# Fitting a nanobody to a helical site on a Vibrio DUF3069 protein

The site on this DUF3069 domain-containing protein from Vibrio poses a mixed chemical problem. Its helices display aromatic and aliphatic side chains beside acids and bases, so a binder has to cover nonpolar surface without burying charges unpaired.

Target sequence: MSDNQITLTIDDASPELKQVIVFDEVPEGMHDMLVSIHHASMASVQQAWDQLPKSAQNVVDNFEQFHALVTVGQGFAGVQLLEEFDSMPQTQNLTDEQKEASRASMLNDVLERCVKDMVKQVKKARRDPILKSEFVEVFKR

Starting nanobody: EVQLVESGGGLVQAGGSLRLSCVASGIFIFPIRMAWYRQPPGNERDWVATIGLIRTDYADSVKGRFTVSRDNAKNTLYLQMNSLEPEDTATYYCWDSSDDIWGQGTLVTVSS

The predicted pose of the binder on its target:
């Protein structure tokens, strides 16, 4: 039985995550996965956010916007890797438990890269008004 | 280990169309600002188009004919080139503003 006590859906998504989903026109088939990985990654993304200097934190309005951007990046990168994993002949002999462990490990590796990349972009935007304005515009109506 | 690989170049008649692709690895293109440049034979590399999260910008010489886009799920940047002219003949490069990394280029030749 799945160890998920509560299944998360788009209705559970934060306003910031919904804004990025709408802005980037994320395919509907990805929405529930994004909510799930957003929930699962909160502590680790918070830790990365807390380690940013305030000048970098000021590029986006708050942690929630930073986290939403990381999450959508993780989702796009993760979908491609998971589709490749699921299609490999080598995975046909794995148990469901082994497949889920592998998927979780892959998504965690992707998360680490997405956090690193987003940290780099936020730090760069401190000296790039065009890039900074784009982060702001993602969250405008 | 960031790598950008352009493709889709070739020989095309004036007035024709091509779509160039740039597949990224070692980096995720969302949310990076990226660009296309081109280098005509015997000339310097010229800016063509830039795409960020929101904004796309084009050189005056290609406005209305070229469209830059991205597919984040495929980690791929595109350049749709319509109404090609002999002056568009060049090696086309994609560029990653985050790491200041260039691809190897793809040759486009437009014959009259």
């Amino acid at each position: 039985m799945s160890d998920n006590q509560i299944t998360l859906t788009i209705d559970d998504a934060s306003p910031e995550l919904k804004q990025v989903i709408v802005f980037d026109e994320v395919p509907e088939g990805m929405h529930d996965m994004l909510v799930s990985i957003h929930h699962a990654s909160m502590a680790s993304v918070q830790q990365a956010w807390d380690q940013l200097p305030k000048s970098a934190q000021n590029v986006v309005d708050n942690f929630e916007q930073f986290h939403a951007l990381v999450t959508v990046g993780q989702g796009f990168a993760g979908v491609q890797l998971l589709e490749e994993f699921d299609s490999m002949p080598q995975t046909q002999n794995l148990t469901d438990e082994q497949k889920e462990a592998s998927r979780a490990s892959m998504l965690n590796d992707v998360l680490e890269r997405c956090v690193k990349d987003m940290v780099k972009q936020v730090k760069k935007a401190r000296r790039d008004p065009i890039l900074k304005s784009e982060f702001v515009e993602v969250f405008k109506r | 280990e960031v790598q950008l690989v352009e493709s889709g170049g070739g020989l095309v008649q004036a007035g024709g169309s091509l779509r160039l692709s740039c597949v990224a690895s070692g980096i995720f293109i969302f949310p990076i600002r990226m660009a296309w440049y081109r280098q005509p034979p015997g000339n310097e590399r010229d800016w063509v188009a830039t795409i960020g999260l929101i904004r796309t910008d084009y050189a005056d010489s290609v406005k209305g004919r070229f469209t830059v886009s991205r597919d984040n799920a495929k980690n791929t940047l595109y350049l749709q080139m319509n109404s090609l002219e002999p002056e568009d003949t060049a090696t086309y490069y994609c560029w990653d503003s985050s790491d200041d990394i260039w691809g190897q280029g793809t040759l486009v030749t437009v014959s009259s």

Every structure and binding effect here is computed by a predictive model, and none is measured. Numbering is sequential along each chain and follows no antibody scheme. Each round mutates the template, meaning the best design so far.

## 1. Gly26 to Val, Ile54 to Leu

The binder's Gly26, in CDR1, makes a backbone hydrogen bond to target Arg113. Its Ile54, in CDR2, lies against target Phe23, Glu134, Glu137 and Val138, with a backbone bond to Glu134. The prediction flags a possible affinity loss, and the template stays. No reliable pose emerges, and neither mutation can be blamed alone.

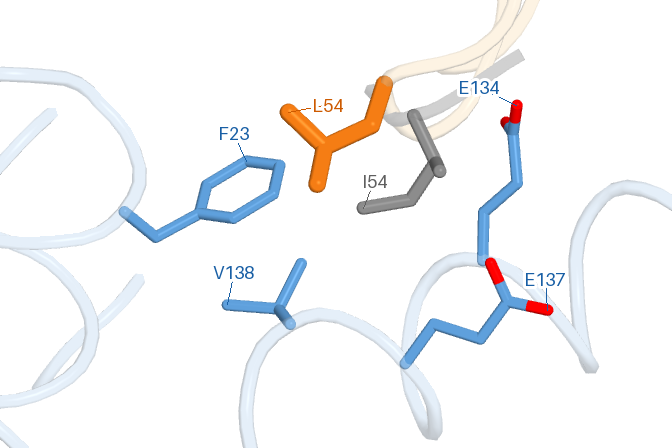
Ile54 to Leu, laid onto the template's pose, with the old side chain gray, the new one orange and target Phe23, Glu134, Glu137 and Val138 blue. Throughout, dashed lines are the polar contacts of just the one model drawn; some don't hold up in repeat predictions, and the text doesn't count them.

## 2. Pro31 to Leu, Arg55 to Lys

Pro31 in CDR1 rests on target Met118, while Arg55 in CDR2 meets target Glu134 through packing and a backbone bond. Compared with the template, the pair is predicted to reduce affinity and is dropped. The model cannot place this variant with confidence. Losing proline's rigidity is one possible cause.

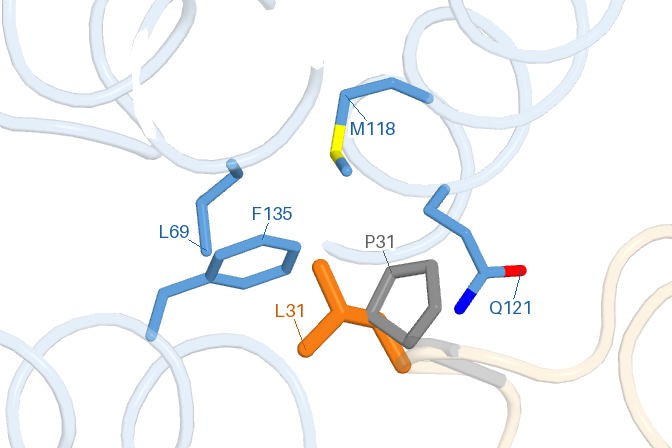
Pro31 to Leu, with target Leu69, Met118, Gln121 and Phe135.

## 3. Arg33 to Met

Arg33 in CDR1 forms a salt bridge with Asp128, on a target loop. Adding this mutation should leave predicted binding about the same, so the template keeps arginine. Methionine only grazes target Gln121, Ile130 and Leu131. The bridge seems to add little, perhaps because pairing the charges barely repays their desolvation.

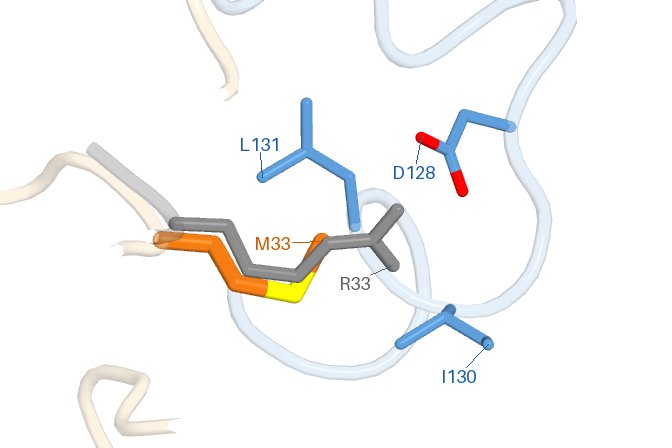
Arg33 to Met, with target Asp128, Ile130 and Leu131.

## 4. Ile54 to Val

The binder's Ile54, which touches target Phe23, Glu134, Glu137 and Val138, now changes alone. Once valine is in place, the binder is predicted to bind far more tightly, and this variant becomes the template.

Val54 keeps the backbone bond to Glu134 and the same packing, except against Val138. These contacts do not explain so large a gain. Possibly the shorter side chain, still branched at its beta carbon, lets the loop settle more easily against the helix.

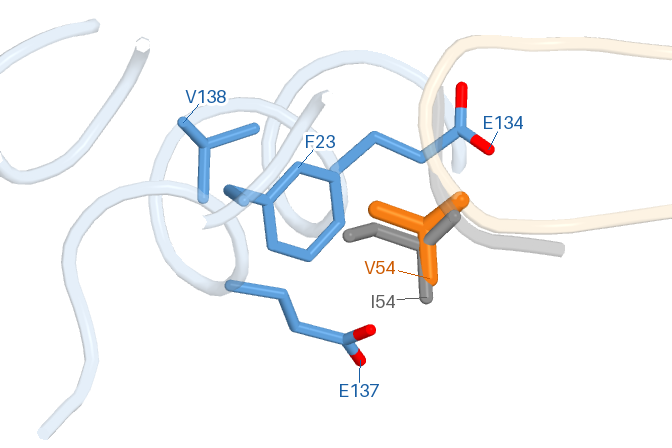
Ile54 to Val, with target Phe23, Glu134, Glu137 and Val138.

## 5. Asp57 to Arg

Asp57 in CDR2 has no lasting contact with the target. Under this mutation, the interface is expected to weaken, and aspartate stays. Arg57 brushes target Ile130, while the binder's Arg55 gains a hydrogen bond to target Ser133 and a salt bridge to Glu137. The added contacts leave the loss unexplained.

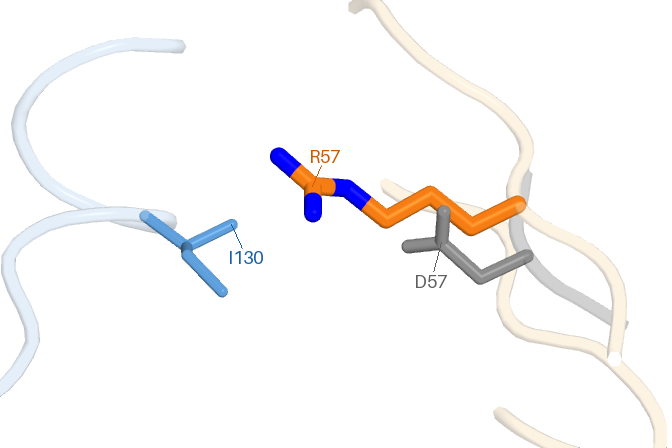
Asp57 to Arg, with target Ile130.

## 6. Gly52 to Lys

Gly52 in CDR2 lightly touches target Glu134. The model flags a possible large affinity loss, so the template is unchanged. There is no dependable pose. A side chain here may crowd the neighboring backbone bonds to Glu134, or disfavor a loop shape that glycine allows.

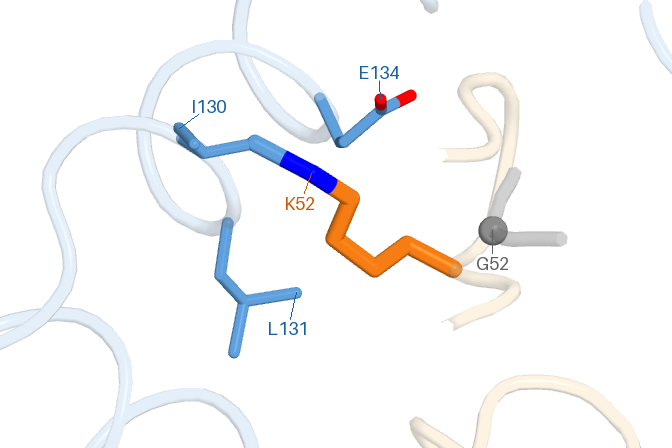
Gly52 to Lys, with target Ile130, Leu131 and Glu134.

## 7. Val54 to Leu, Ser98 to Phe

The binder's Val54 sits against target Phe23, Glu134 and Glu137, and Ser98 in CDR3 hydrogen-bonds to target Gln121. Relative to the template, the pair is predicted to reduce affinity sharply and is set aside. Its placement is uncertain. Leucine moves the branch point outward and phenylalanine removes a hydroxyl, and either could be responsible.

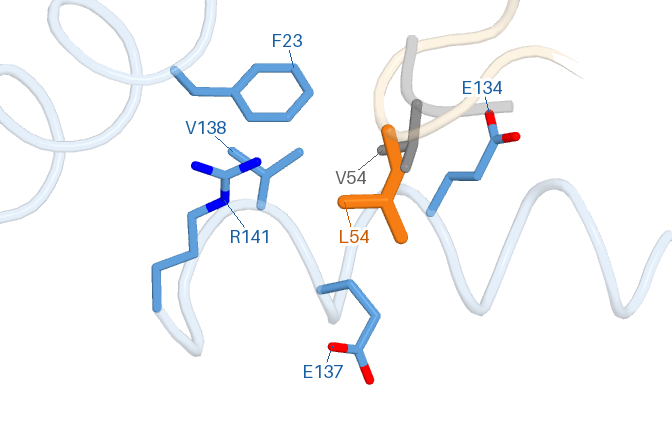
Val54 to Leu, with target Phe23, Glu134, Glu137, Val138 and Arg141.

## 8. Gly52 to Asn, Val54 to Ala

In CDR2, Gly52 skims target Glu134, and Val54 contacts that same acid along with target Phe23 and Glu137. Adding both mutations should make modelled binding much weaker, and neither is kept. No convincing complex forms. Asparagine may crowd the loop, or alanine may cover too little of Phe23.

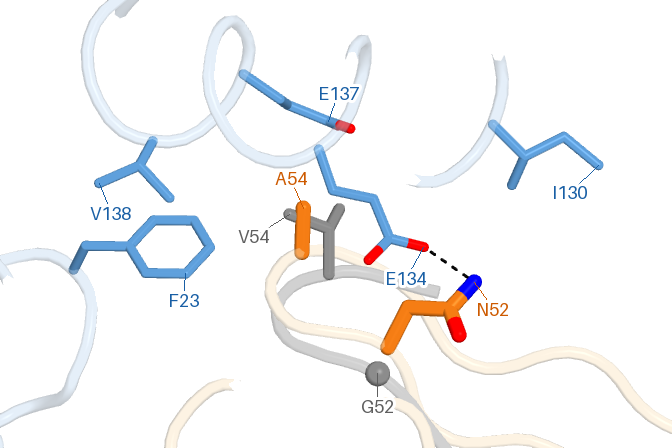
Val54 to Ala and Gly52 to Asn, with target Phe23, Ile130, Glu134, Glu137 and Val138.

## 9. Leu53 to Ile, Val54 to Thr

Leu53 in CDR2 nestles against target Glu134, Phe135 and Val138, while its neighbor Val54 covers target Phe23, Glu134 and Glu137. Once both are replaced, the binder is expected to bind more loosely, so the template stands.

The backbone bonds survive, and Thr54 adds hydrogen bonds to both glutamates and reaches Val138. However, Ile53 loses Val138, and the binder's framework Asn72 loses its bond to target Asp24. The new polar bonds may not repay the altered nonpolar fit.

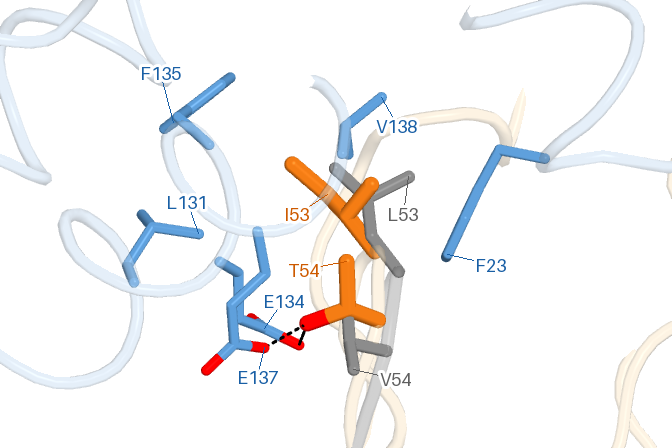
Val54 to Thr and Leu53 to Ile, with target Phe23, Glu134, Phe135, Glu137 and Val138.

## 10. Val54 to Tyr

The binder's Val54 leans on target Phe23, Glu134 and Glu137. With tyrosine there, the computed interface becomes weaker, and valine stays. Tyr54 retains the same partners and the backbone bond, so the contacts offer no clear cause. A large ring can be accommodated, but presumably fits less comfortably.

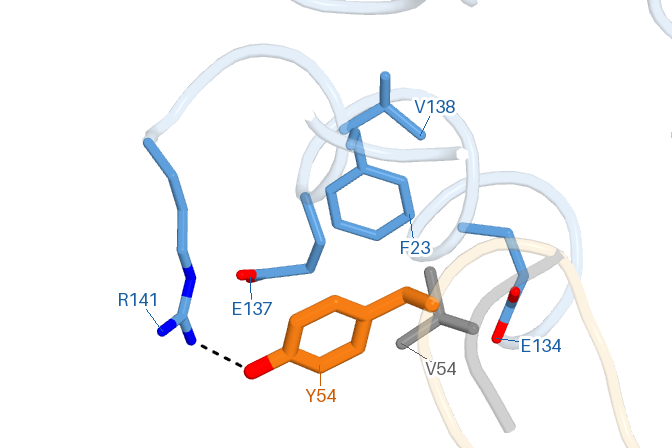
Val54 to Tyr, with target Phe23, Glu134, Glu137, Val138 and Arg141.

## 11. Phe30 to Leu

Phe30 in CDR1 spreads across target Asp24, Leu69, Val72, Gly73 and Phe76. The prediction flags a possible steep drop in affinity, and phenylalanine is retained. The variant finds no trustworthy pose. Gly73 likely leaves a hollow in the target helix that a flat ring fills better than leucine.

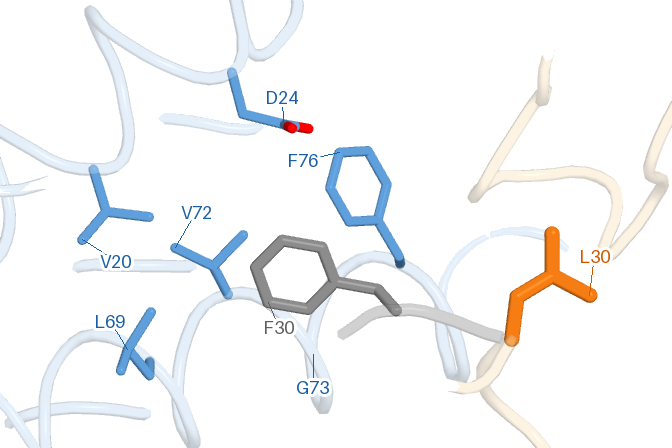
Phe30 to Leu, laid onto the template's pose, with target Asp24, Leu69, Val72, Gly73 and Phe76.

## 12. Phe28 to Arg, Ile32 to Val

In CDR1, Phe28 lies on target Ala77, Val110, Arg113 and Cys114, and Ile32 just reaches target Gln121. Compared with the template, the pair is predicted to enhance affinity, and both mutations carry forward.

Arg28 keeps the Ala77 contact and hydrogen-bonds to target Gln80. Val32 still only grazes Gln121, and the binder's Val54 now touches target Val138. Arginine may suit this spot by combining a nonpolar stem with a polar tip, though its share of the gain is not isolated.

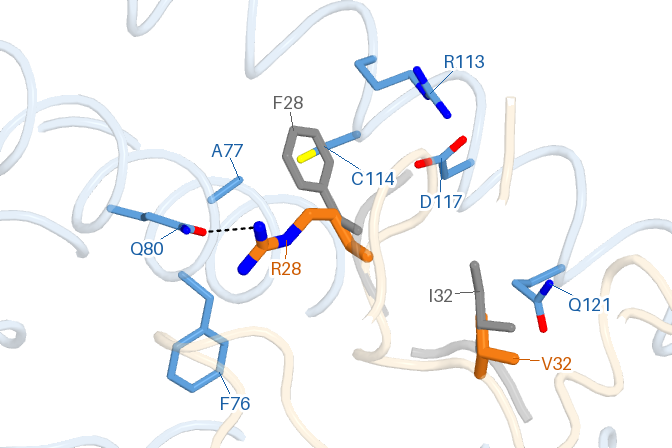
Phe28 to Arg and Ile32 to Val, with target Ala77, Gln80, Arg113, Cys114 and Gln121.

## 13. Val32 to Arg, Arg55 to His

The binder's Val32 makes slight contact with target Gln121, and its Arg55 has a backbone bond to target Glu134. Adding these mutations should make predicted binding tighter, and the variant becomes the template.

Arg32 forms a salt bridge with target Asp117, although it sits near the like charge of Lys120. His55 keeps the backbone bond and adds packing and hydrogen bonds with target Glu134 and Glu137. Elsewhere, binder Pro31 gains target Phe135 and binder Ser98 settles against target Lys124, while the bonds from binder Gly26 and Asn72 disappear. Better pairing with the target's acids plausibly helps, through either mutation or both.

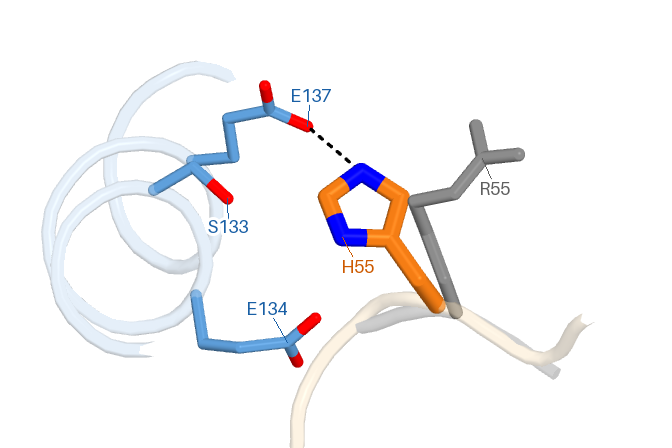
Arg55 to His, with target Ser133, Glu134 and Glu137.

## 14. Leu53 to Ala

The binder's Leu53 fits against target Glu134, Phe135 and Val138, with a backbone bond to Glu134. Once alanine replaces it, the binder is predicted to bind far more loosely, so leucine stays. No secure pose remains, probably because a methyl group cannot fill the nonpolar space that leucine occupies.

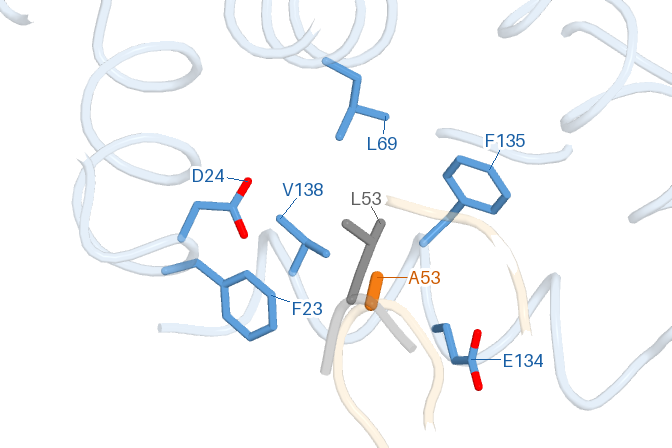
Leu53 to Ala, with target Phe23, Leu69, Glu134, Phe135 and Val138.

## 15. Pro31 to Arg

The binder's Pro31 now contacts target Met118, Gln121 and Phe135. Under this mutation, the interface is expected to become much weaker, and the template holds. The binding mode is unresolved. Since the variant carrying leucine here also fares worse, proline's compact, rigid ring may matter beyond its lack of charge.

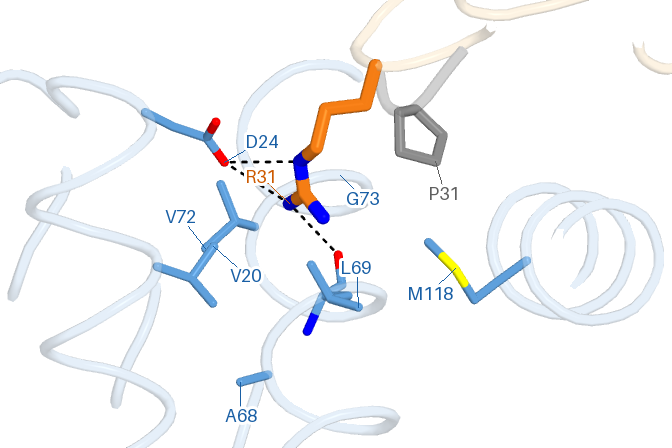
Pro31 to Arg, with target Val20, Asp24, Leu69, Val72 and Met118.

## 16. Arg33 to Ser, Leu53 to Val

The binder's Arg33 bridges to target Asp128 and rests on Ile130, while its Leu53 meets target Glu134, Phe135 and Val138. The model flags a possible major affinity loss, and both mutations are discarded. New contacts cannot be assigned reliably. Rounds 3 and 14 make the shortening of Leu53 the likelier cause, but serine is not tested alone.

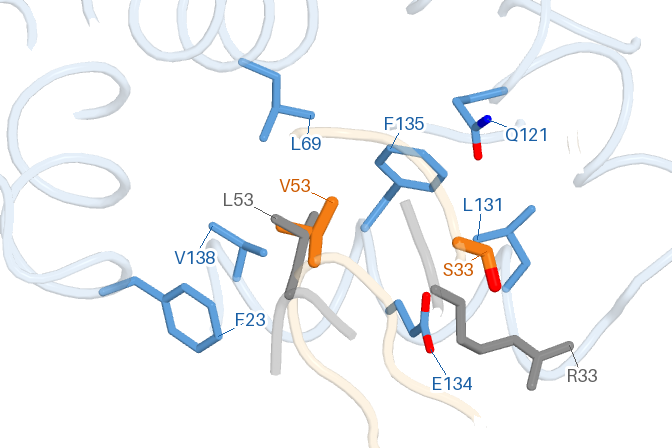
Leu53 to Val and Arg33 to Ser, with target Gln121, Leu131, Glu134, Phe135 and Val138.

## 17. Pro31 to Asn, Val54 to Ile

The binder's Pro31 touches target Met118, Gln121 and Phe135, and its Val54 touches target Phe23, Glu134, Glu137 and Val138. Against the template, the pair is predicted to reduce affinity greatly and is not kept. The model settles on no clear pose. Both mutations may contribute, since one removes proline's ring and the other reverses round 4.

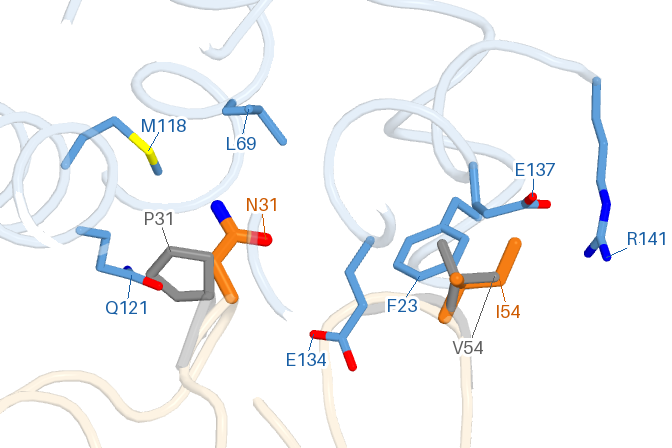
Val54 to Ile and Pro31 to Asn, with target Phe23, Met118, Gln121, Glu134 and Glu137.

## The best design and what the target wants

The best design is the template from round 13, carrying Phe28 to Arg, Ile32 to Arg, Ile54 to Val and Arg55 to His. It is predicted to bind far better than the start, with a confidently modelled interface.

Final nanobody: EVQLVESGGGLVQAGGSLRLSCVASGIRIFPRRMAWYRQPPGNERDWVATIGLVHTDYADSVKGRFTVSRDNAKNTLYLQMNSLEPEDTATYYCWDSSDDIWGQGTLVTVSS

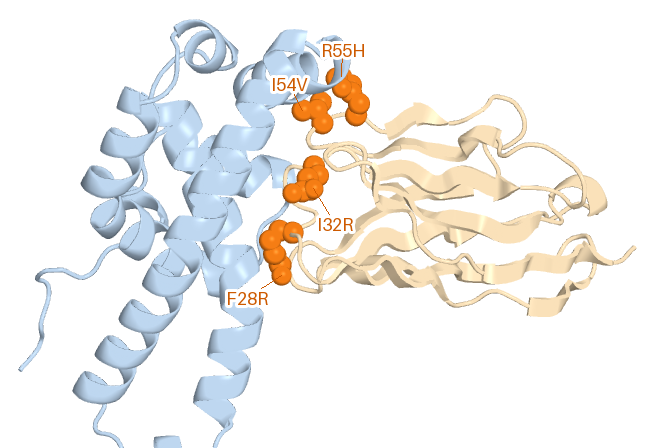
The final complex, with the target pale blue, the binder pale orange and side chains that differ from the start as orange spheres.

The predictions favor a closely fitted nonpolar center. In the binder's CDR1, that means an aromatic Phe30 over target Leu69, Val72 and Gly73, and a compact Pro31 against target Met118 and Phe135. In CDR2, it means glycine at 52, a full-length leucine at 53 and a small, branched valine at 54, with backbone bonds from positions 53 to 55 holding target Glu134.

Around that center, they favor polar side chains: binder Arg28 by target Ala77, Arg32 facing target Asp117, and His55 against target Glu134 and Glu137, each supported only as part of a paired mutation. The binder's Arg33 salt bridge appears replaceable, at least by methionine. The predictions argue against shrinking binder positions 30 or 53, replacing Pro31 or Val54, enlarging Gly52, or putting arginine at 57, and they do not reward extra polar contacts for their own sake.